Reshaping a minibinder for a bacterial nucleoside 2-deoxyribosyltransferase

The surface this binder covers lies near the end of the target's chain, where a helix bearing nonpolar side chains runs beside a short strand, with charged residues around the edges. The target is a bacterial nucleoside 2-deoxyribosyltransferase, and the binder has 68 residues and three helices. All structures and binding effects described here are computed, and none is measured.

The target's sequence: MIAYLSGAMENAPKEGREWREDISDWLKCELNHGSLDPVVMSKETAIKENAKNYRAWKTTHPEKFKLFIQKIIYSDLTAVISESDYLICLWDENVIRGGGTHAEVTFAFWYKKPVYLVNNLNEIELSSWIEGCTDTIFESFSTLKQFLKIKYGK

The binder's starting sequence: QSRESIEALKQALRDTIYEKIVEIYRLKGQEPPSKESVEKVLKKLSARELNRFLKALKKIIKEEEESQ

Predicted structure:
Amino acid sequence: MIAYLSGAMENAPKEGREWREDISDWLKCELNHGSLDPVVMSKETAIKENAKNYRAWKTTHPEKFKLFIQKIIYSDLTAVISESDYLICLWDENVIRGGGTHAEVTFAFWYKKPVYLVNNLNEIELSSWIEGCTDTIFESFSTLKQFLKIKYGK
Amino acid sequence: QSRESIEALKQALRDTIYEKIVEIYRLKGQEPPSKESVEKVLKKLSARELNRFLKALKKIIKEEEESQ
Repeated sequence: MIAYLSGAMENAPKEGREWREDISDWLKCELNHGSLDPVVMSKETAIKENAKNYRAWKTTHPEKFKLFIQKIIYSDLTAVISESDYLICLWDENVIRGGGTHAEVTFAFWYKKPVYLVNNLNEIELSSWIEGCTDTIFESFSTLKQFLKIKYGK
Repeated sequence: QSRESIEALKQALRDTIYEKIVEIYRLKGQEPPSKESVEKVLKKLSARELNRFLKALKKIIKEEEESQ
């Protein structure tokens, strides 16, 4: 099975690389599950498109930036809709300012992909829309991992 | 009602959660984890979070029973 690792990138420290690396390693070691890591995917796309500095293009080359971002969006949504079996979503303060995680969670719901969301905000700050898209909400990765072992172990 | 009632509710929920975990493992023909290892993970959860976790486990049981 393959998990898509949804969460903040642009507004997160190190684009949320560390938690994604940790959960990817855990999924492989403990469940023999694959993962779709959008930090890795966007880096690979940037290399392929000769676009390593694409974030600077937001101010310097806005049309070029938009075309590149559209390629990232297409790749990420394809991964969610067509390649993943379930989503793991980190919901923290960094996702609130962006739109990508909201969209990924919504598409997962629409296409019947279970969404397992780790909520790092207080319970009243999580929107009804996002809560409605989830299969289950966890307060930590420790609780998520315990659930995934119960559901998918062995 | 207050803190004592909430803590009693949480403990009852954790006990029920462990019973459901045992049931899932037995349906899969596997040995369940220890209650202590499960309690460590669940101990900091609110009653609401424990109810969510329990609901998710009941869904797993239903799916396992239907996949006979």

Each candidate carries one or more swaps in the binder and is compared with the working design, the best one so far.

What does swapping lysine 28 to tyrosine, glutamine 30 to asparagine and arginine 52 to methionine do to affinity? It lowers predicted affinity sharply. In the binder's first helix, Lys28 hydrogen-bonds to the backbone of target Ile150 and Lys151, whereas tyrosine reaches only Lys151. Loop residue 30 trades packing on target Lys154 for a backbone hydrogen bond, and third-helix residue 52 still touches target Ile137. The binder also loses packing on target Thr143 and Glu139, but no single swap can be blamed.

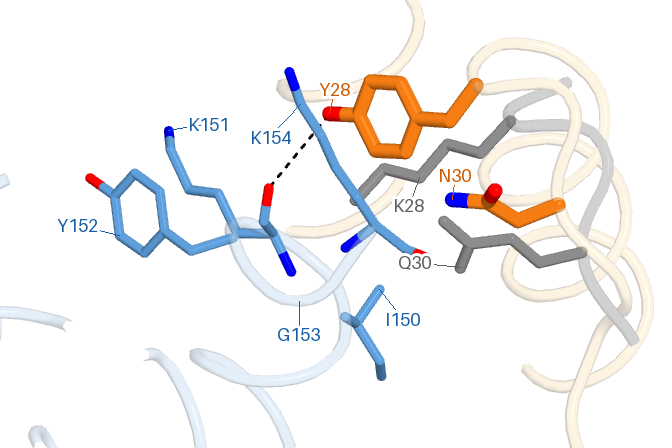
Lysine 28 to tyrosine and glutamine 30 to asparagine near target Ile150, Lys151 and Lys154, with old side chains gray, new ones orange and target residues blue. Dashes in these pictures mark polar contacts in a single prediction; the text goes by what most predictions agree on, which may be fewer bonds.

Is binding enhanced by alanine 56 to glutamate? No, it is predicted to be greatly diminished. This third-helix alanine rests against target Thr136 and Phe147. Glutamate keeps both contacts and hydrogen-bonds to Thr136, but binder Phe53 leaves target Phe138, and binder Lys59 loses its salt bridge to target Asp135. A larger side chain here probably crowds its neighbours out of place.

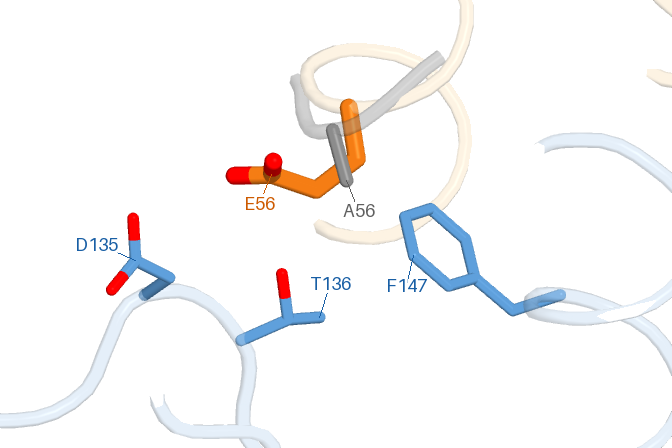
Alanine 56 to glutamate beside target Asp135, Thr136 and Phe147.

Do glutamine 30 to glutamate, arginine 52 to lysine and isoleucine 60 to glutamate cost us any binding? Yes, the predicted loss is large, and the binder cannot be placed reliably. Ile60, in its third helix, normally lies on target Phe147 and Lys151. Putting a charge against that aromatic ring is a plausible problem, though the other swaps may contribute.

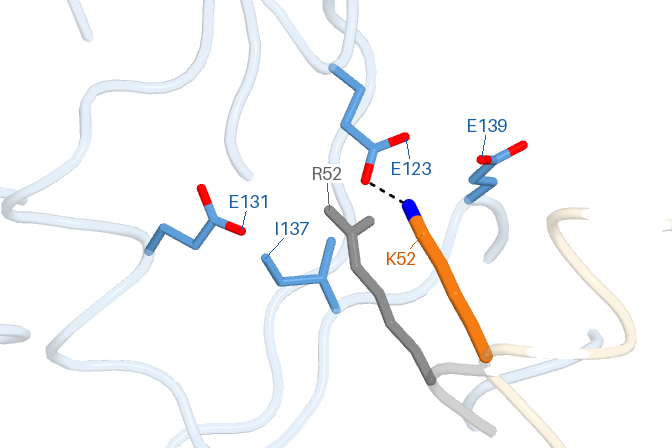
Arginine 52 to lysine near target Glu123, Glu131, Ile137 and Glu139.

Could phenylalanine 53 to leucine give the binder a tighter hold? No, the modelled hold is much looser. From the third helix, the phenylalanine ring spans target Phe138, Thr143, Phe147 and Ile150. Leucine reaches only Phe147, and binder Val41 and Leu45 lose contacts too. Being nonpolar seems insufficient here without the breadth of a ring.

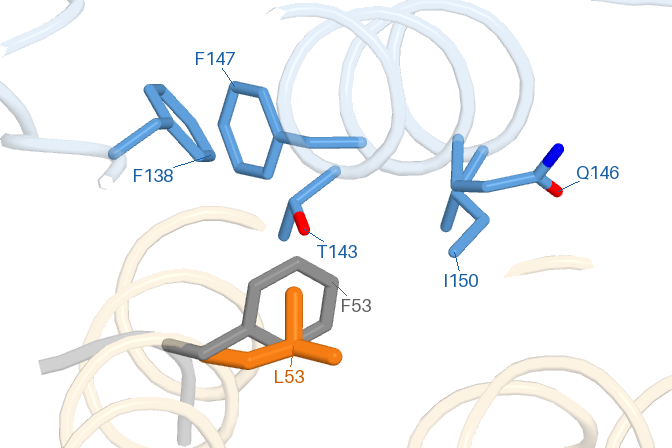
Phenylalanine 53 to leucine among target Phe138, Thr143, Phe147 and Ile150.

Does combining isoleucine 24 to methionine, valine 41 to leucine and glutamate 49 to phenylalanine weaken binding? Yes, severely in the prediction, which finds no dependable arrangement. Originally, first-helix Ile24 touches target Ile150, second-helix Val41 touches target Thr143 and Gln146, and third-helix Glu49 sits near target Glu123 and Glu139. Removing that like-charge pairing sounds helpful, but three reshaped side chains may be more than the fit tolerates.

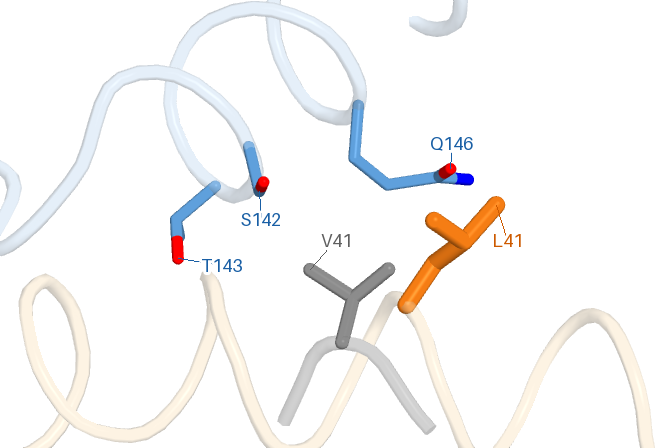
Valine 41 to leucine, overlaid on the earlier pose, near target Ser142, Thr143 and Gln146.

What does serine 46 to alanine do to affinity? Predicted affinity falls steeply, and the binder's position becomes uncertain. This loop serine has no lasting contact with the target, so contacts offer no explanation. Serines just ahead of a helix often cap it with their hydroxyl, and losing such a cap might unsettle the binder's third helix.

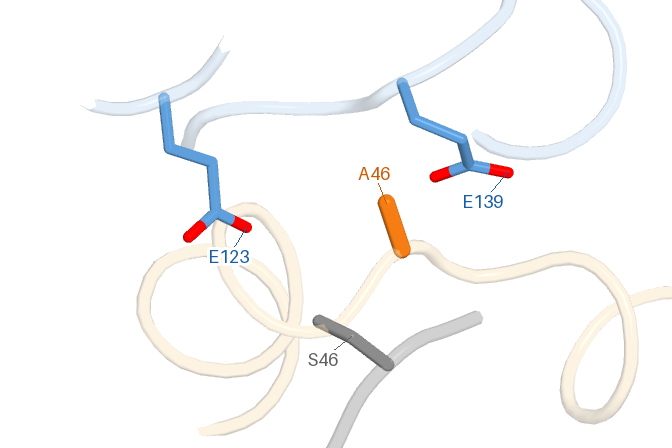
Serine 46 to alanine, overlaid on the earlier pose, near target Glu123 and Glu139.

Is binding enhanced by glutamine 30 to leucine? Yes, the prediction improves, and this candidate becomes the working design. Both versions of the loop residue lie against target Lys154. A lysine carries its charge on a long hydrocarbon stem, which leucine may cover better than polar glutamine does.

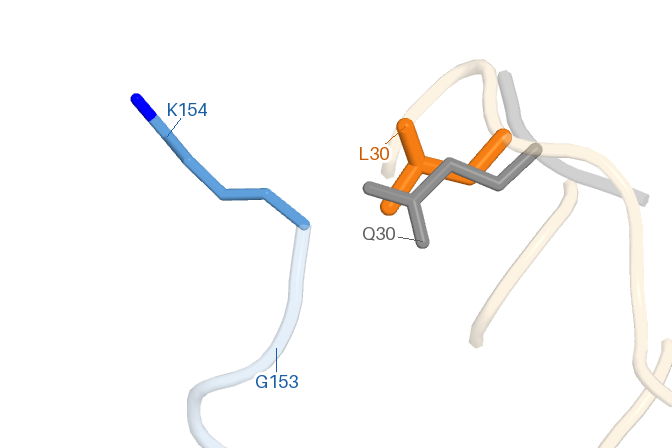
Glutamine 30 to leucine beside target Gly153 and Lys154.

Does phenylalanine 53 to tyrosine cost us anything? No, it gains predicted binding, and the tyrosine joins Leu30 in the working design. The ring gives up target Ile150 but stays on Phe138, Thr143 and Phe147, and adds a hydrogen bond to target Gln146. The backbone of binder Val38 now bonds to Gln146 too. The hydroxyl appears to supply a polar anchor while preserving most of the packing.

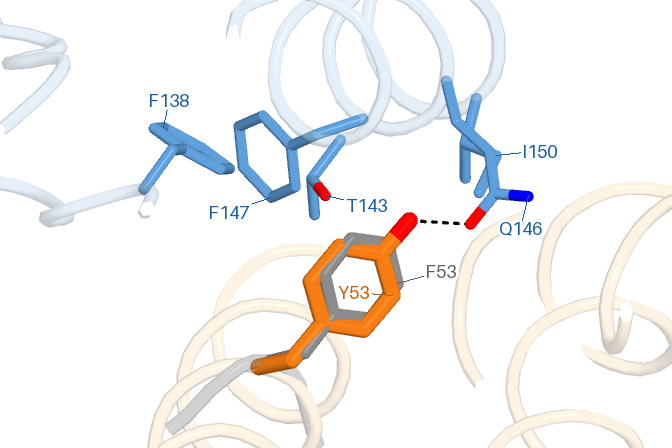
Phenylalanine 53 to tyrosine among target Phe138, Thr143, Gln146 and Phe147.

Could tyrosine 53 to histidine tighten the hold? No, a far looser hold is expected. The smaller, more polar ring touches target Phe138 and Thr143 but misses Phe147, and both hydrogen bonds to target Gln146 disappear. New packing of binder Leu45 on Thr143 apparently cannot make up the difference.

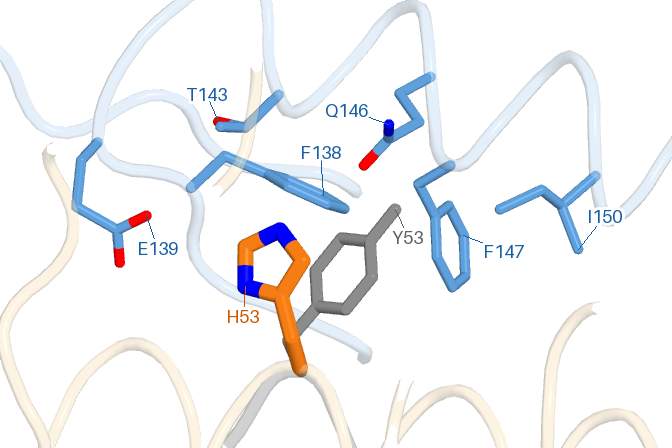
Tyrosine 53 to histidine near target Phe138, Thr143, Gln146 and Phe147.

Do leucine 30 to methionine, tyrosine 53 to phenylalanine and lysine 59 to arginine weaken binding? Yes, predicted binding declines. Methionine touches target Gly153 as well as Lys154. In the third helix, arginine keeps the salt bridge to target Asp135 and adds hydrogen bonds to its backbone and to Thr136. Phenylalanine regains target Ile150, but both bonds to Gln146 are gone. That fits the earlier gain from tyrosine, although this candidate cannot separate the three effects.

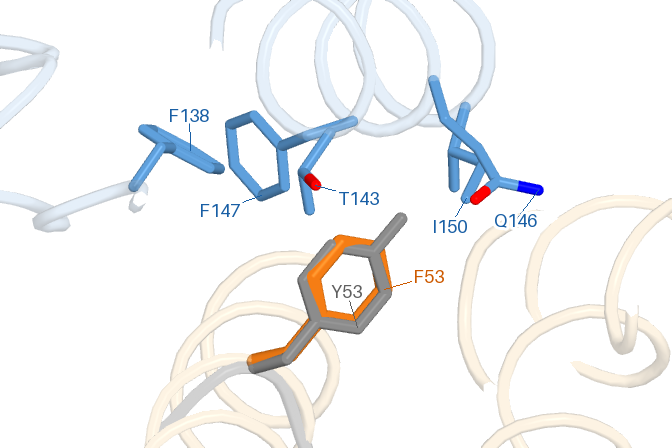
Tyrosine 53 to phenylalanine near target Phe138, Gln146, Phe147 and Ile150.

What does tyrosine 53 to lysine do to affinity? It lowers predicted affinity drastically, leaving no trustworthy model of the complex. A flexible, charged chain replaces the ring that covers target Phe138 and Phe147. Burying that charge among nonpolar groups is probably costly.

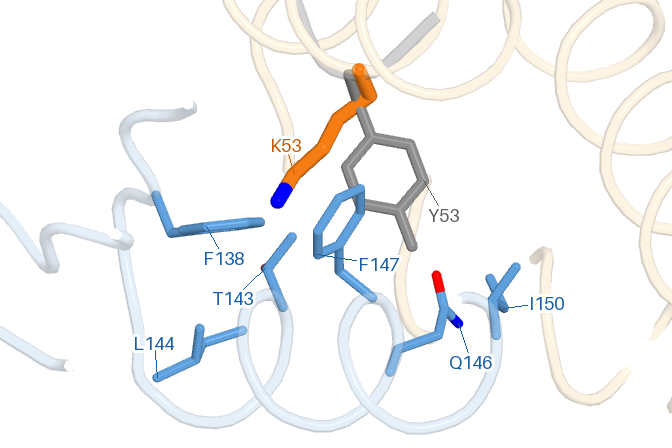
Tyrosine 53 to lysine, overlaid on the earlier pose, near target Phe138, Thr143 and Phe147.

Is binding enhanced by isoleucine 21 to leucine? No, the prediction is much poorer. This first-helix residue leans on target Ile150 in either form, so the contacts do not account for the drop. The two side chains differ only in branching, which may matter for the precise fit or for the binder's own core.

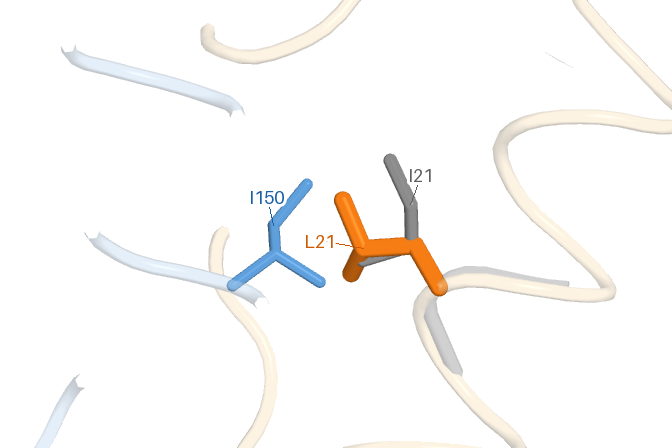
Isoleucine 21 to leucine beside target Ile150.

Does leucine 57 to valine cost us any binding? No, predicted binding holds about level, and the working design keeps its leucine. That third-helix residue now rests on target Phe147 and Ile150, while the shorter valine only grazes Phe147. Neighbouring side chains may cover this patch well enough to absorb the loss.

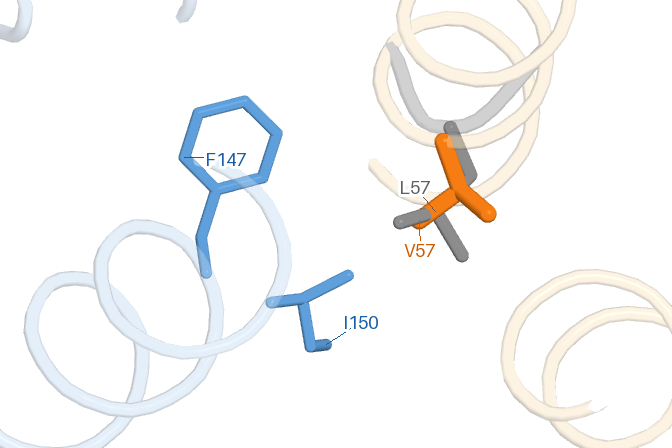
Leucine 57 to valine beside target Phe147 and Ile150.

Could leucine 42 to isoleucine, leucine 45 to arginine and alanine 56 to methionine give a tighter hold? No, the computed hold is far looser. Second-helix residue 42 only brushes target Gln146 either way. Loop residue 45 gains a salt bridge to target Glu139, and methionine adds target Asp135 to the alanine's contacts. These extra contacts do not explain a loss. Bulk at position 56 is a suspect, given the glutamate result, but is not tested alone here.

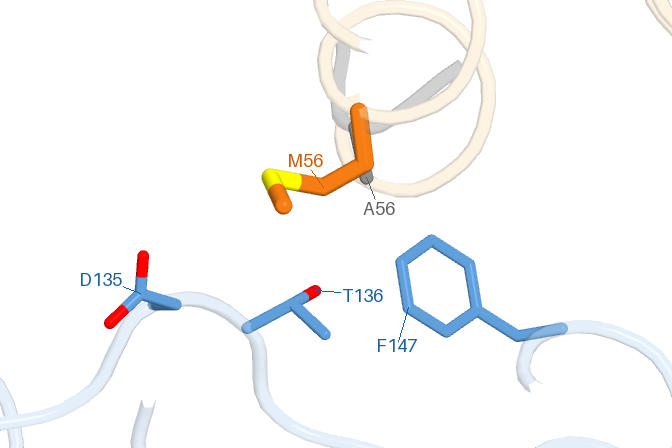
Alanine 56 to methionine beside target Asp135, Thr136 and Phe147.

Does lysine 59 to glutamine weaken binding? No, predicted binding looks essentially unaffected, and lysine stays. Its salt bridge to target Asp135 vanishes, and glutamine finds no regular partner. Charge pairs at the edge of an interface compete with water, which may be why this one seems dispensable.

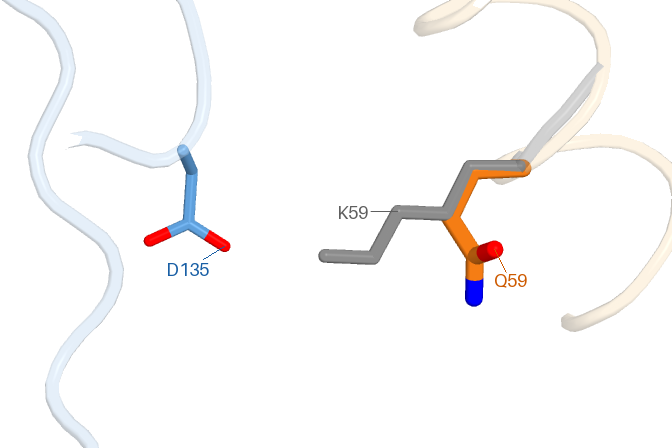
Lysine 59 to glutamine near target Asp135.

What does arginine 52 to phenylalanine do to affinity? It brings a large predicted drop. In the working design, this arginine forms a salt bridge with target Glu123, packs against target Ile137 and hydrogen-bonds to its backbone. Phenylalanine keeps none of these. The site seems to suit a long side chain that can donate hydrogen bonds and pair with an acid.

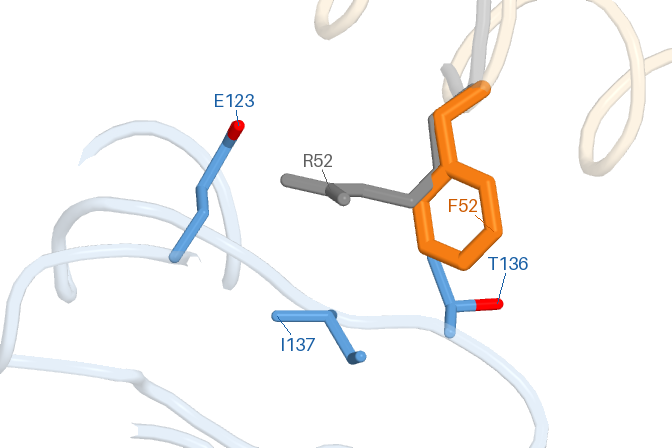
Arginine 52 to phenylalanine near target Glu123, Thr136 and Ile137.

Is binding enhanced by lysine 28 to glutamine, tyrosine 53 to glutamate and lysine 59 to arginine? No, it is heavily diminished in the prediction, with no convincing placement of the binder. The swaps alter the residue that bonds to the target helix's end, the central ring and the partner of target Asp135. Charge at position 53 is a likely burden, as with lysine, but the blame cannot be divided.

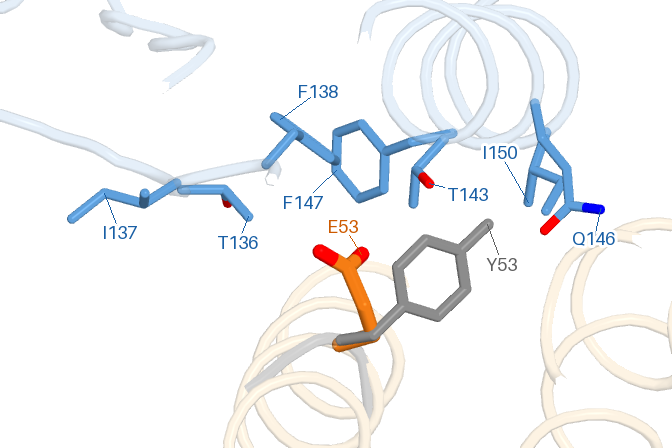
Tyrosine 53 to glutamate, overlaid on the earlier pose, near target Phe138, Gln146 and Phe147.

Do leucine 45 to threonine, glutamate 49 to glycine and alanine 56 to glycine cost us anything? No, predicted binding improves, and all three enter the working design. Residues 45 and 49 now only skim target Glu139, and residue 56 only skims target Thr136 and Phe147. Binder Ser46 gains hydrogen bonds to Glu139, and binder Arg52 forms a salt bridge with target Glu131. Removing the repulsion between Glu49 and the target's acids, along with some bulk, may let the binder settle better, though the credit belongs to the set.

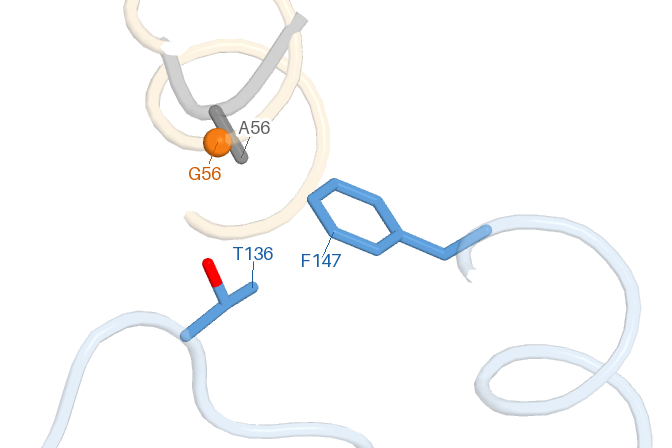
Alanine 56 to glycine beside target Thr136 and Phe147.

Could tyrosine 25 to tryptophan, arginine 48 to histidine and tyrosine 53 to asparagine tighten the hold? No, the modelled hold is looser. First-helix residue 25 shifts from target Ile150 to Lys154. Third-helix residue 48, previously in faint contact with target Glu131, now touches and hydrogen-bonds to target Glu123, and binder Lys28 gains a bond to the backbone of target Gly153. Asparagine, however, hardly reaches target Phe147. Losing the central ring may outweigh the additions, but the swaps are not separated.

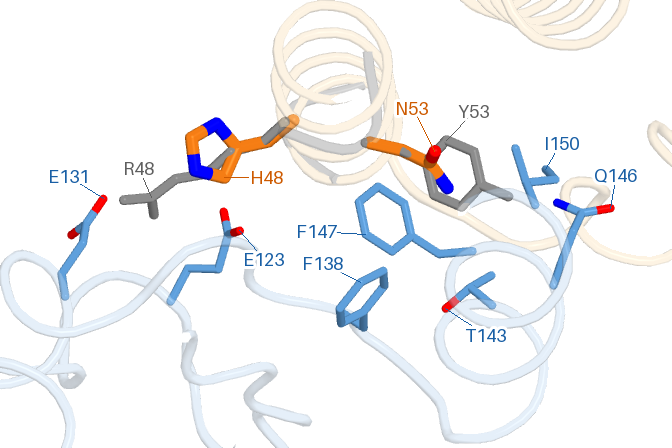
Tyrosine 53 to asparagine and arginine 48 to histidine near target Glu123, Glu131, Phe138 and Phe147.

The best design overall carries Leu30, Thr45, Gly49, Tyr53 and Gly56. It is predicted to bind far better than the starting design, and its interface is modelled with confidence.

Its sequence: QSRESIEALKQALRDTIYEKIVEIYRLKGLEPPSKESVEKVLKKTSARGLNRYLKGLKKIIKEEEESQ

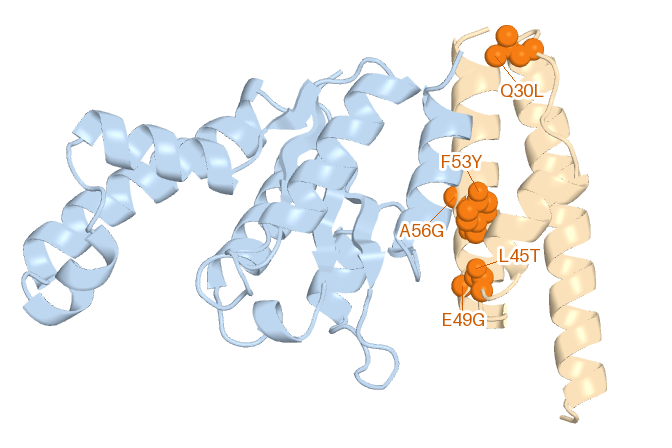
The whole final complex, with the target pale blue, the binder pale orange and side chains that differ from the start as orange spheres.

For this target, the predictions favor a large aromatic side chain at binder position 53, preferably tyrosine, which covers target Phe138, Thr143 and Phe147 and bonds to Gln146. Nonpolar contacts surround it: binder Ile21, Ile24 and Tyr25 on target Ile150, Val41 on target Thr143, and Leu57 and Ile60 on target Phe147. Position 21 prefers isoleucine to leucine, while position 57 tolerates valine.

Toward the edges, the predictions favor leucine at binder position 30 against target Lys154, serine at 46 beside target Glu139, and arginine at 52 facing the target's glutamates. Binder Lys28 bonds to the end of the target helix and Glu63 pairs with target Lys151, though neither is tested alone, and the charge at binder position 59 appears optional. Small, uncharged residues at 45, 49 and 56 are favored as a group. The changes to avoid are a smaller or charged residue at 53, bulk at 56, and removal of Ser46 or Arg52. Extra contacts alone are a poor guide, since several candidates add them and still lose predicted binding.